# Interface mutations in a minibinder against a bacterial monooxygenase reductase component

The starting design is a 70-residue, three-helix minibinder that rests mainly through its first and third helices on its target, a putative bacterial 4-hydroxyphenylacetate 3-monooxygenase reductase component. All structures and changes in binding described here are computed, not measured.

Target sequence: MTSPAATPSGVPAAFRAAMRRFASTVTVITACDHARRHGMTATAVTSLSMEPPSLLVCVHRQTLLHDILLRAPRFCVNVLHSEQGPVSAAFGGGIPPERRFDGEEWQESEHGVPFLRGAQANLFCRKAAAIPYGTHLILVGEVEQVELCEDTSPLLYHDAAYCIAAPAA

Starting design: QKSLPGLYHQLVNAKHLDDDEEAEEAMQQIDAKYKAMLAGPENSPETREQYEYFLEEAAAYRAYSAKRNQ

Structure prediction before any mutation:
């Protein structure tokens, strides 16, 4: 019988250790509040329902994005392309908020919501529900429109590193 | 070593889970990256502005973390 690997003591520490095992698709969530554009890098996004087509996003309540999404009726989930690591960094805190949308790759929807050209996917959402739980807000988005990149090469994050998808041998 | 974009993503995830140890580790490595950039050919007004913004955000998170752990 092998010795068990050291599991961090207590549920919070063990939970964080378990979350590092996840490989996650990197996204940037974008919204517009009174003509001001905002966004933040996120990985806590998942599909929810097909009736209607919907997703959820978990947003920490101590973020600017949380405050904006409480007011904004719409947002976009921009699924990043493997070559868009610099976008992830910018929206993760690498660039001051006011300069994050300066590039030509950013366009606006008919509702003024910023979206990223060349992203793997843009999922344009109407906010259908916002449910606080603990330190976070669960935001339900009803998907109103989808744009897809022609090739499939998502940016992934696993164990403190960006990575790309490869077929399992 | 991890790239600056990768370190920022580590910080994003750590903040998302209120993981103070991981956030501090990421912030220390980001700080070291900026100091190296400012000591070499990547020293520019843009790099200095980014470092100052990082320092403000790091201080804000450390204050939040201290308050949460009272």
């Amino acid at each position: 019988m092998t010795s068990p690997a050291a599991t961090p003591s207590g549920v919070p520490a063990a939970f964080r250790a378990a979350m590092r095992r996840f490989a996650s698709t990197v996204t940037v969530i974008t919204a517009c509040d009174h003509a001001r554009r905002h966004g933040m890098t996120a990985t806590a996004v998942t599909s929810l329902s097909m009736e209607p087509p919907s997703l959820l996003v978990c947003v920490h309540r101590q973020t600017l994005l949380h405050d904006i999404l409480l007011r904004a009726p719409r947002f976009c989930v921009n699924v990043l392309h493997s070559e868009q690591g610099p976008v992830s960094a910018a929206f993760g805190g690498g660039i001051p908020p006011e300069r994050r949308f300066d590039g030509e790759e950013w366009q606006e929807s008919e509702h003024g919501v910023p979206f990223l050209r060349g992203a793997q996917a843009n999922l344009f959402c109407r906010k259908a529900a916002a449910i606080p739980y603990g330190t976070h807000l669960i935001l339900v988005g009803e998907v109103e429109q989808v744009e897809l990149c022609e090739d499939t090469s998502p940016l992934l994050y696993h164990d403190a590193a960006y990575c790309i998808a490869a077929p399992a041998a | 070593q991890k790239s600056l974009p990768g370190l920022y993503h580590q910080l994003v995830n750590a903040k998302h889970l209120d993981d103070d140890e991981e956030a501090e580790e990421a912030m220390q490595q980001i700080d070291a990256k900026y100091k190296a950039m400012l000591a070499g050919p990547e020293n520019s007004p843009e790099t200095r502005e980014q470092y100052e913004y990082f320092l403000e955000e790091a201080a804000a998170y450390r204050a939040y973390s201290a308050k949460r752990n009272q």

On binder helix 1, His9 lies against target Val26, Tyr157 and Tyr162, while the end of the helix and the following loop meet target Arg16, Met19 and His60. Helix 3 lays Tyr53 across target Ile95, Pro96 and Pro97. Each mutant is made from, and compared with, the incumbent, meaning the best design so far.

## Contacts along the three helices

P5D replaces a proline early in helix 1 that rests on target Ala89. The mutant is predicted to bind far more tightly and becomes the incumbent. Asp5 touches the same alanine, so the contacts do not explain the gain. Removing the proline ring may let the start of the helix sit more comfortably.

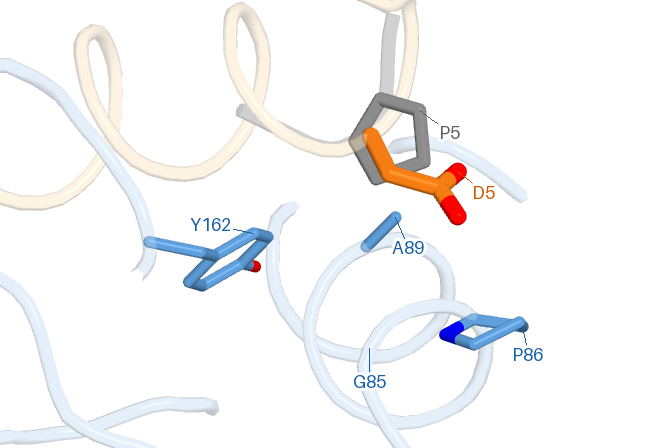
P5D beside target Gly85, Pro86, Ala89 and Tyr162, with the old side chain gray, the new one orange and target residues blue. In every panel, a dashed line is a polar contact in that particular model; the text follows the consensus of the predictions, so the two can differ.

E22Q alters a glutamate salt-bridged to target Arg20, and Y53L replaces a tyrosine that covers target Gly93, Ile95, Pro96 and Pro97 and hydrogen-bonds to Arg100. The pair is predicted to be deleterious and is dropped. Gln22 merely touches the arginine, and Leu53 reaches target Gly94, Ile95 and Pro96. Either lost polar interaction could matter, despite new bonds from binder Glu57 to target Gly94 and Arg100.

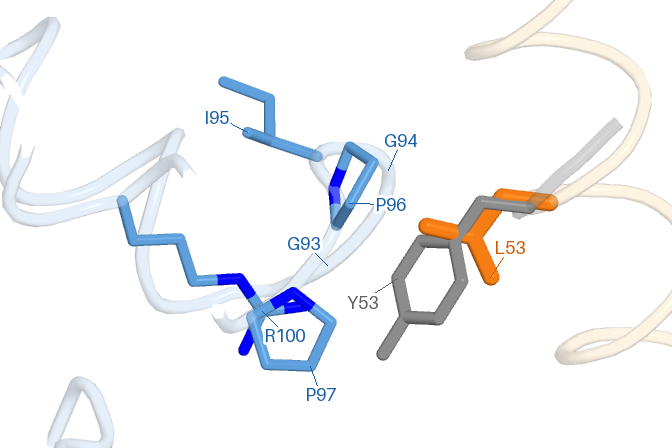
Y53L with target Gly93 through Pro97 and Arg100.

Y53Q changes the same tyrosine, alongside H16I at a histidine that touches target Cys58 and forms a backbone hydrogen bond with His136. This mutant is predicted to bind far more weakly. It cannot be placed reliably on the target, and the loss of either ring may contribute.

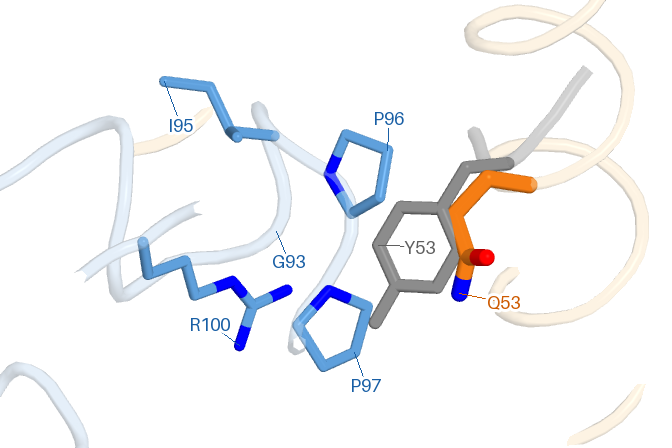
Y53Q with target Gly93, Ile95, Pro96, Pro97 and Arg100.

Y8T shrinks a helix 1 residue lying over target Ala89, Gly93 and Gly94. The mutation is predicted to be neutral and is not kept. Thr8 contacts target Ala89, Gly92 and Gly93, suggesting that this glycine-rich stretch does not require an aromatic partner here.

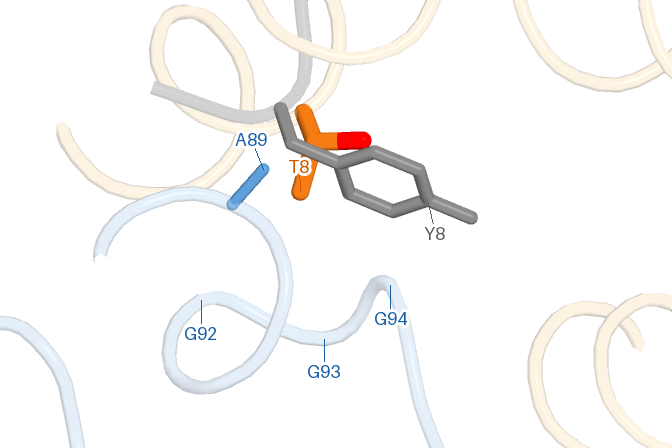
Y8T with target Ala89, Gly92, Gly93 and Gly94.

Y34S replaces a helix 2 tyrosine that only grazes target Gly94. The mutant is predicted to bind more weakly. Ser34 has no persistent target contact, but so little is lost at the interface that the ring may instead matter for supporting the binder's fold.

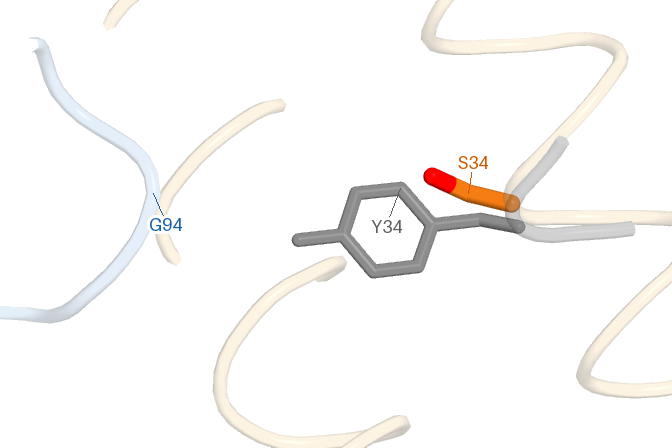
Y34S with target Gly94.

## Helix 1 and its neighbors

K15N changes a lysine that brushes target His60, and L17Q a leucine that lies against target Arg16 and Met19, with a backbone hydrogen bond to the arginine. Together they are predicted to be deleterious. Asn15 remains peripheral, while Gln17 hardly reaches either of leucine's partners. Lost nonpolar packing is a plausible cause, although the mutations are not separated.

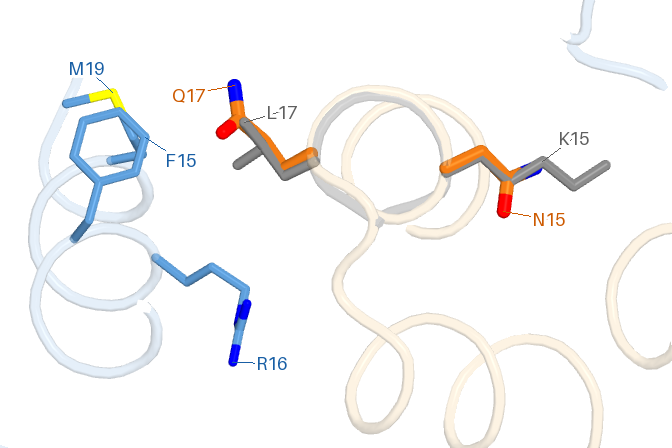
L17Q and K15N, with target Phe15, Arg16 and Met19.

G6L adds a side chain where glycine skims target Tyr162, and E56R reverses a helix 3 charge that has no lasting target contact. The mutant is predicted to bind more tightly, and both mutations join Asp5 in the incumbent. Leu6 nestles against target Tyr157, Ala160, Ala161 and Tyr162, whereas Arg56 finds no steady partner. Added packing and leucine's greater helix propensity probably help, though a longer-range charge effect cannot be excluded.

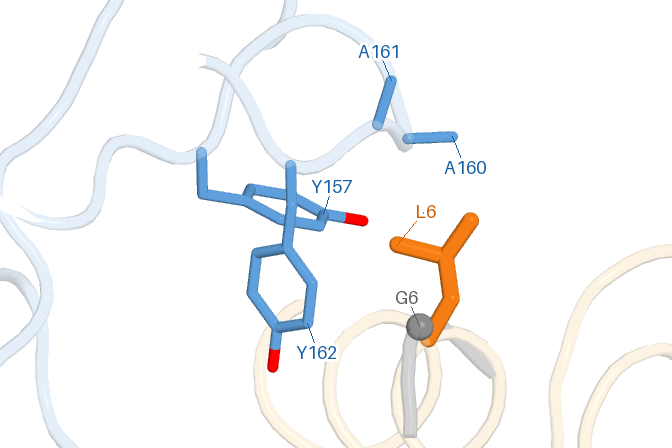
G6L with target Tyr157, Ala160, Ala161 and Tyr162.

L17K and Y53M replace the leucine on target Arg16 and Met19 and the tyrosine spanning the target's Pro96 region. The result is predicted to bind far more weakly. Lys17 scarcely meets target Met19, Met53 retains only target Ile95 and Pro96, and binder residues 17 and 18 lose their backbone hydrogen bonds to target Arg16. A positive charge near that arginine and the missing ring may both be costly.

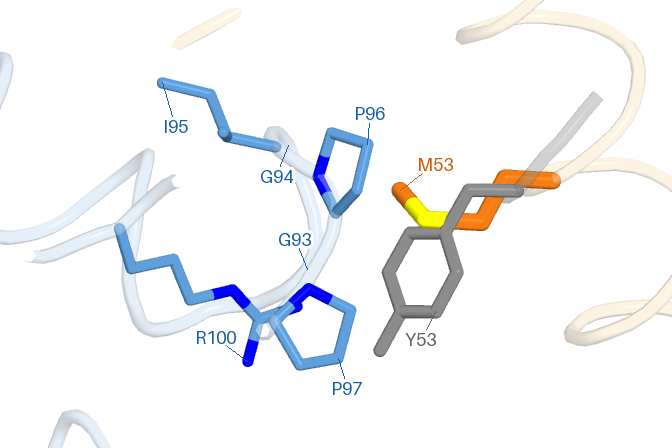
Y53M with target Gly93 through Pro97 and Arg100.

L6F enlarges the leucine on target Tyr157, Ala160, Ala161 and Tyr162, while V12F enlarges a valine on target Thr41 and Gly92. The combination is predicted to be deleterious. Phe6 keeps the alanines but loses both tyrosines, and Phe12 touches target Thr41 and Ala42. Binder His16 also leaves target Cys58, suggesting that the extra bulk shifts the helix.

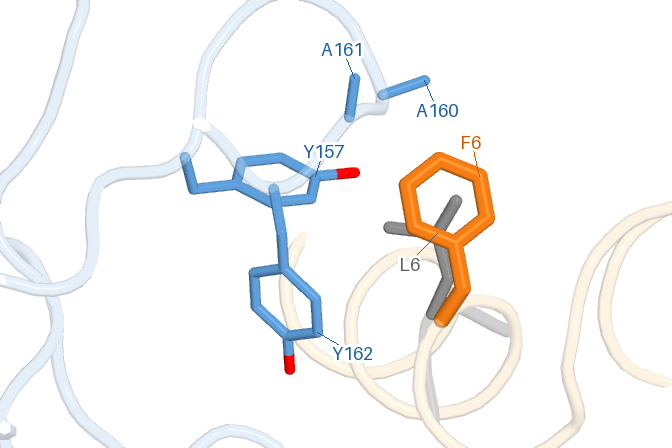
L6F with target Tyr157, Ala160, Ala161 and Tyr162.

K2F and D5L put hydrophobic residues in place of a lysine that grazes target Ala160 and the aspartate on target Ala89. This mutant is predicted to bind far more weakly. No dependable bound arrangement emerges, so contacts offer no explanation, but the binder's amino-terminal end may tolerate large nonpolar groups poorly.

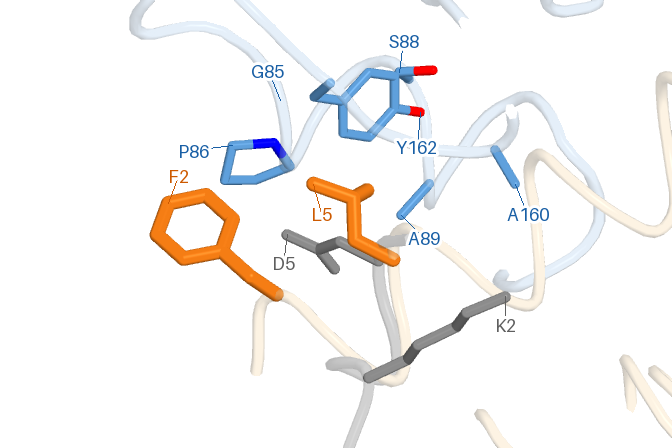
D5L and K2F, with target Gly85, Pro86, Ser88, Ala89, Ala160 and Tyr162.

L17M alone exchanges the leucine on target Arg16 and Met19 for a more flexible residue. It is predicted to be neutral, and leucine stays. Met17 lies against target Phe15 and Met19 without the backbone hydrogen bond, so one nonpolar fit apparently substitutes for another.

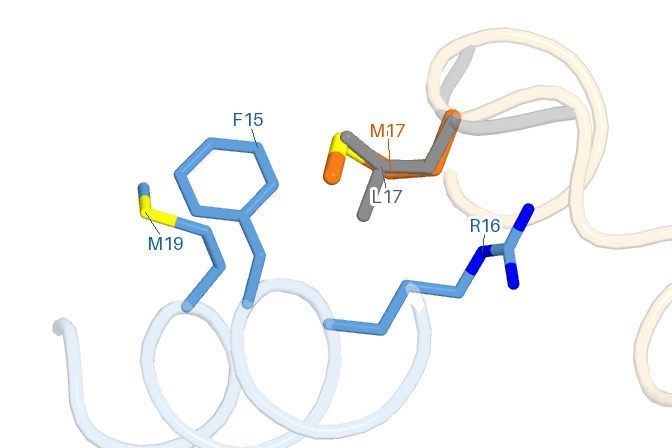
L17M with target Phe15, Arg16 and Met19.

D18P alters the loop after helix 1, where aspartate hydrogen-bonds to target His60 and, through the backbone, to target Arg16. The mutation is predicted to be strongly deleterious. The mutant's placement is uncertain, but proline lacks the carboxylate and restricts the backbone, which could disrupt both bonds.

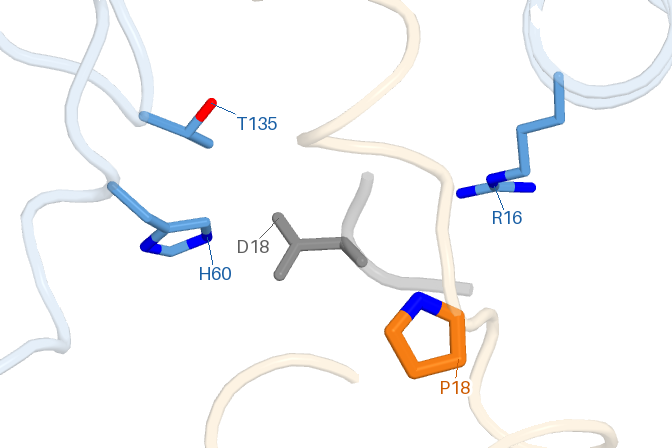
D18P laid onto the earlier design's pose, with target Arg16, His60 and Thr135.

## The target's Tyr157 and Arg99 surfaces

N13H changes an asparagine resting on target Tyr157, and Q50N shortens a helix 3 glutamine in faint contact with target Gly94, Ile95 and Pro96. The pair is predicted to be beneficial, and both are carried forward. His13 stays on the tyrosine, while Asn50 hydrogen-bonds to target Arg99. The gain could reflect ring-to-ring packing, the new bond, or both.

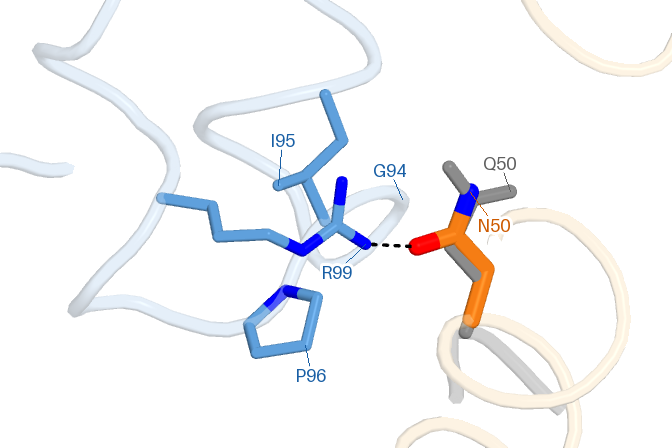
Q50N with target Gly94, Ile95, Pro96 and Arg99.

H9Y replaces a histidine that sits against target Val26, Tyr157 and Tyr162 and hydrogen-bonds to Ser88 and Tyr162; H16M replaces the one at target Cys58 and His136. The mutant is predicted to bind far more weakly and has no well-defined position on the target. Tyrosine may be too large for the first site, or the second may depend on histidine.

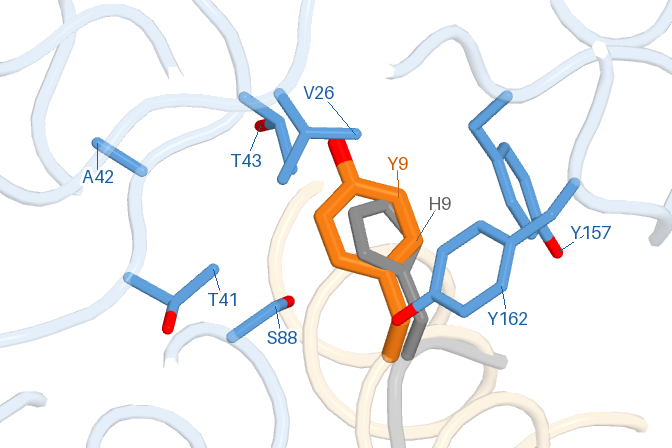
H9Y with target Val26, Thr41, Ala42, Thr43, Ser88, Tyr157 and Tyr162.

H9M changes that same hydrogen-bonding His9, while D5A trims the aspartate on target Ala89. Together they are predicted to be neutral, leaving the incumbent unchanged. Met9 loses the hydrogen bonds but keeps the packing and adds target Thr41, while Ala5 lightly touches target Ala89 and Tyr162. Unless opposing effects cancel, fit seems to matter more than polarity at binder position 9, and position 5 need not be charged.

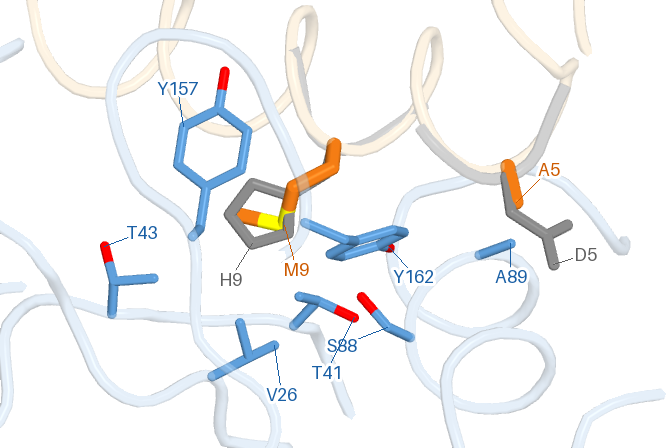
H9M and D5A, with target Val26, Thr41, Thr43, Ser88, Ala89, Tyr157 and Tyr162.

H13I substitutes a branched aliphatic residue for the histidine on target Tyr157. This mutant is predicted to bind more weakly. Ile13 keeps that contact and adds target Thr43, so the contacts alone do not account for the loss. A flat, polar side chain may suit the tyrosine better.

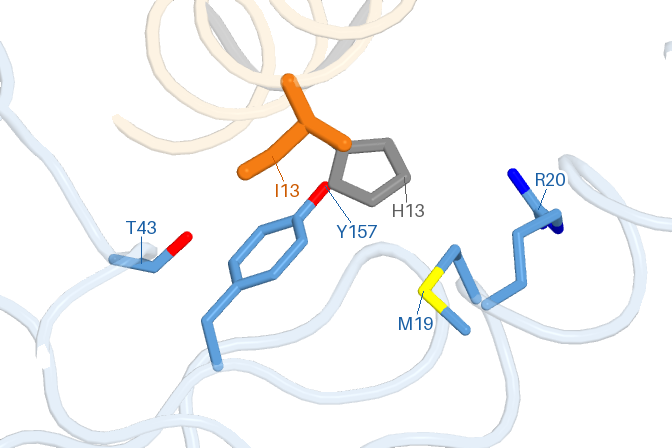
H13I with target Met19, Arg20, Thr43 and Tyr157.

L6N replaces the leucine on the target's Tyr157 and Tyr162 patch. It comes with E49A, at a glutamate that touches target Pro96 and salt-bridges Arg99 but lies near the like-charged Glu98. The combination is predicted to be neutral and is not retained. Asn6 hydrogen-bonds to the backbone of target Ala160 and Tyr162, while Ala49 only brushes target Pro96 and Arg99. Polar bonds may replace packing, and relief of repulsion may offset the lost bridge.

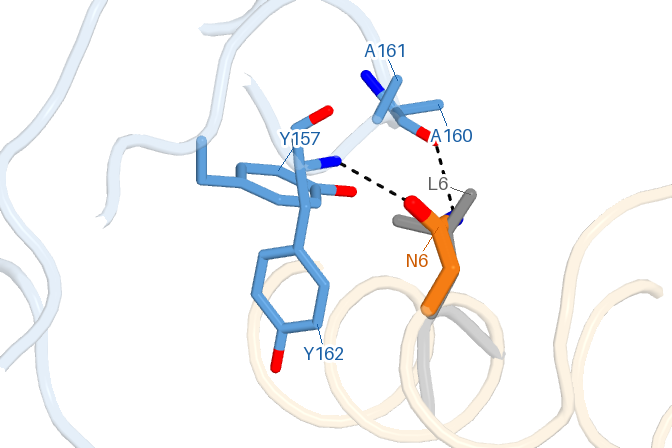
L6N with target Tyr157, Ala160, Ala161 and Tyr162.

K2R and E49D conserve the charges of the lysine near target Ala160 and the glutamate paired with target Arg99. The mutant is predicted to bind about as tightly as the incumbent, which stands. Arg2 remains marginal. Asp49 keeps the salt bridge but loses both its packing and its proximity to target Glu98, possibly an even trade.

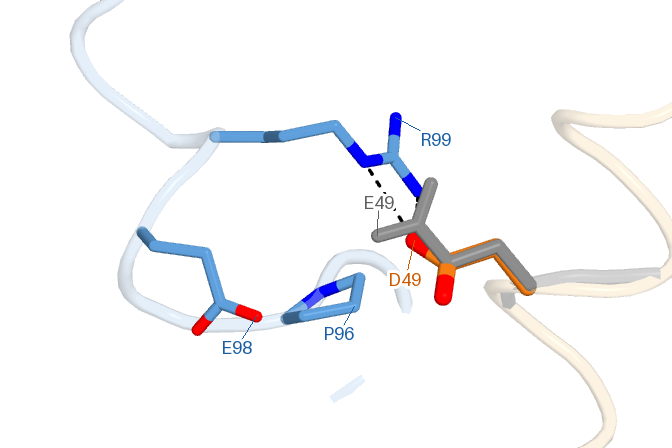
E49D with target Pro96, Glu98 and Arg99.

L17F enlarges the leucine on target Arg16 and Met19, and Y53R replaces the tyrosine bonded to target Arg100. The pair is predicted to be strongly deleterious. Phe17 contacts target Phe15 and Met19 and retains the backbone hydrogen bond. Arg53 bonds to the backbone of target Gly93 and Gly94 but approaches Arg100, and binder Asn50 loses its bond to target Arg99. Charge repulsion is a likely contributor, although neither mutation is tested alone.

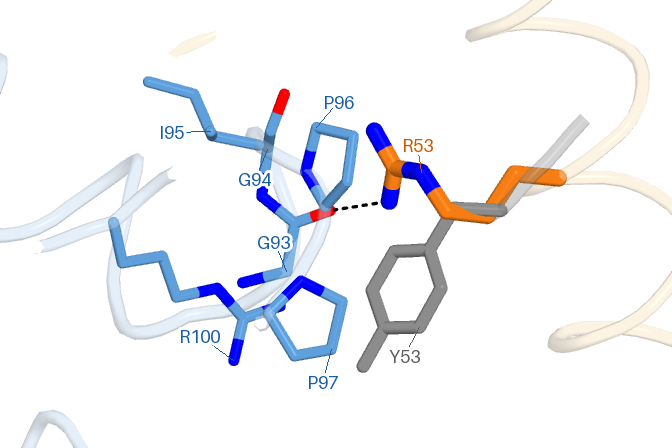
Y53R with target Gly93 through Pro97 and Arg100.

## The complete interface

The best design overall carries P5D, G6L, N13H, Q50N and E56R. It is predicted to bind far more tightly than the starting design, through a confidently modelled interface.

Final design: QKSLDLLYHQLVHAKHLDDDEEAEEAMQQIDAKYKAMLAGPENSPETRENYEYFLREAAAYRAYSAKRNQ

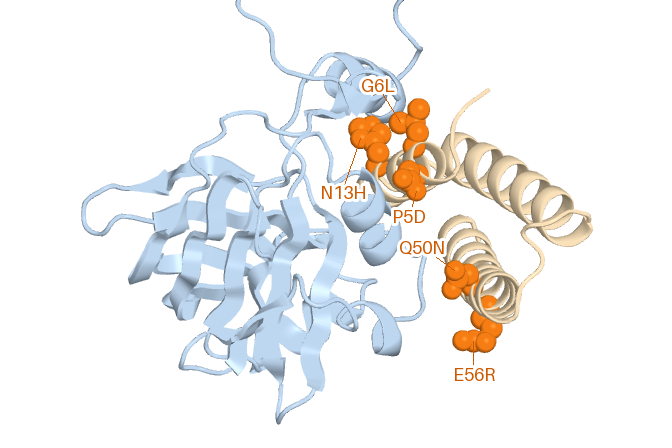
The whole final complex, with the target pale blue, the binder pale orange and side chains that differ from the start as orange spheres.

On binder helix 1, the predictions favor aspartate over proline at position 5, with alanine tolerated in one pairing. They favor moderately sized residues against target Tyr157 and Tyr162: leucine at 6 and histidine at 9 and 13. Asparagine at 6 and methionine at 9 also appear acceptable in paired mutations, and position 8 needs no ring. Toward target Arg16, Met19 and His60, the preferred arrangement keeps binder His16, leucine or methionine at 17, and Asp18.

Elsewhere, the predictions favor retaining binder Tyr34, Glu22 opposite target Arg20, and Tyr53 across the target's Pro96 region, with polar partners such as Asn50 for target Arg99. The evidence for binder positions 16, 22, 50 and 53 comes only from double mutants. Single mutations argue against proline at 18, isoleucine at 13 and serine at 34. With less certainty, the predictions also disfavor large aromatics at 6, 9 and 12, bulky hydrophobic residues at 2 and 5, glutamine or lysine at 17, and a positive charge at 53 beside target Arg100.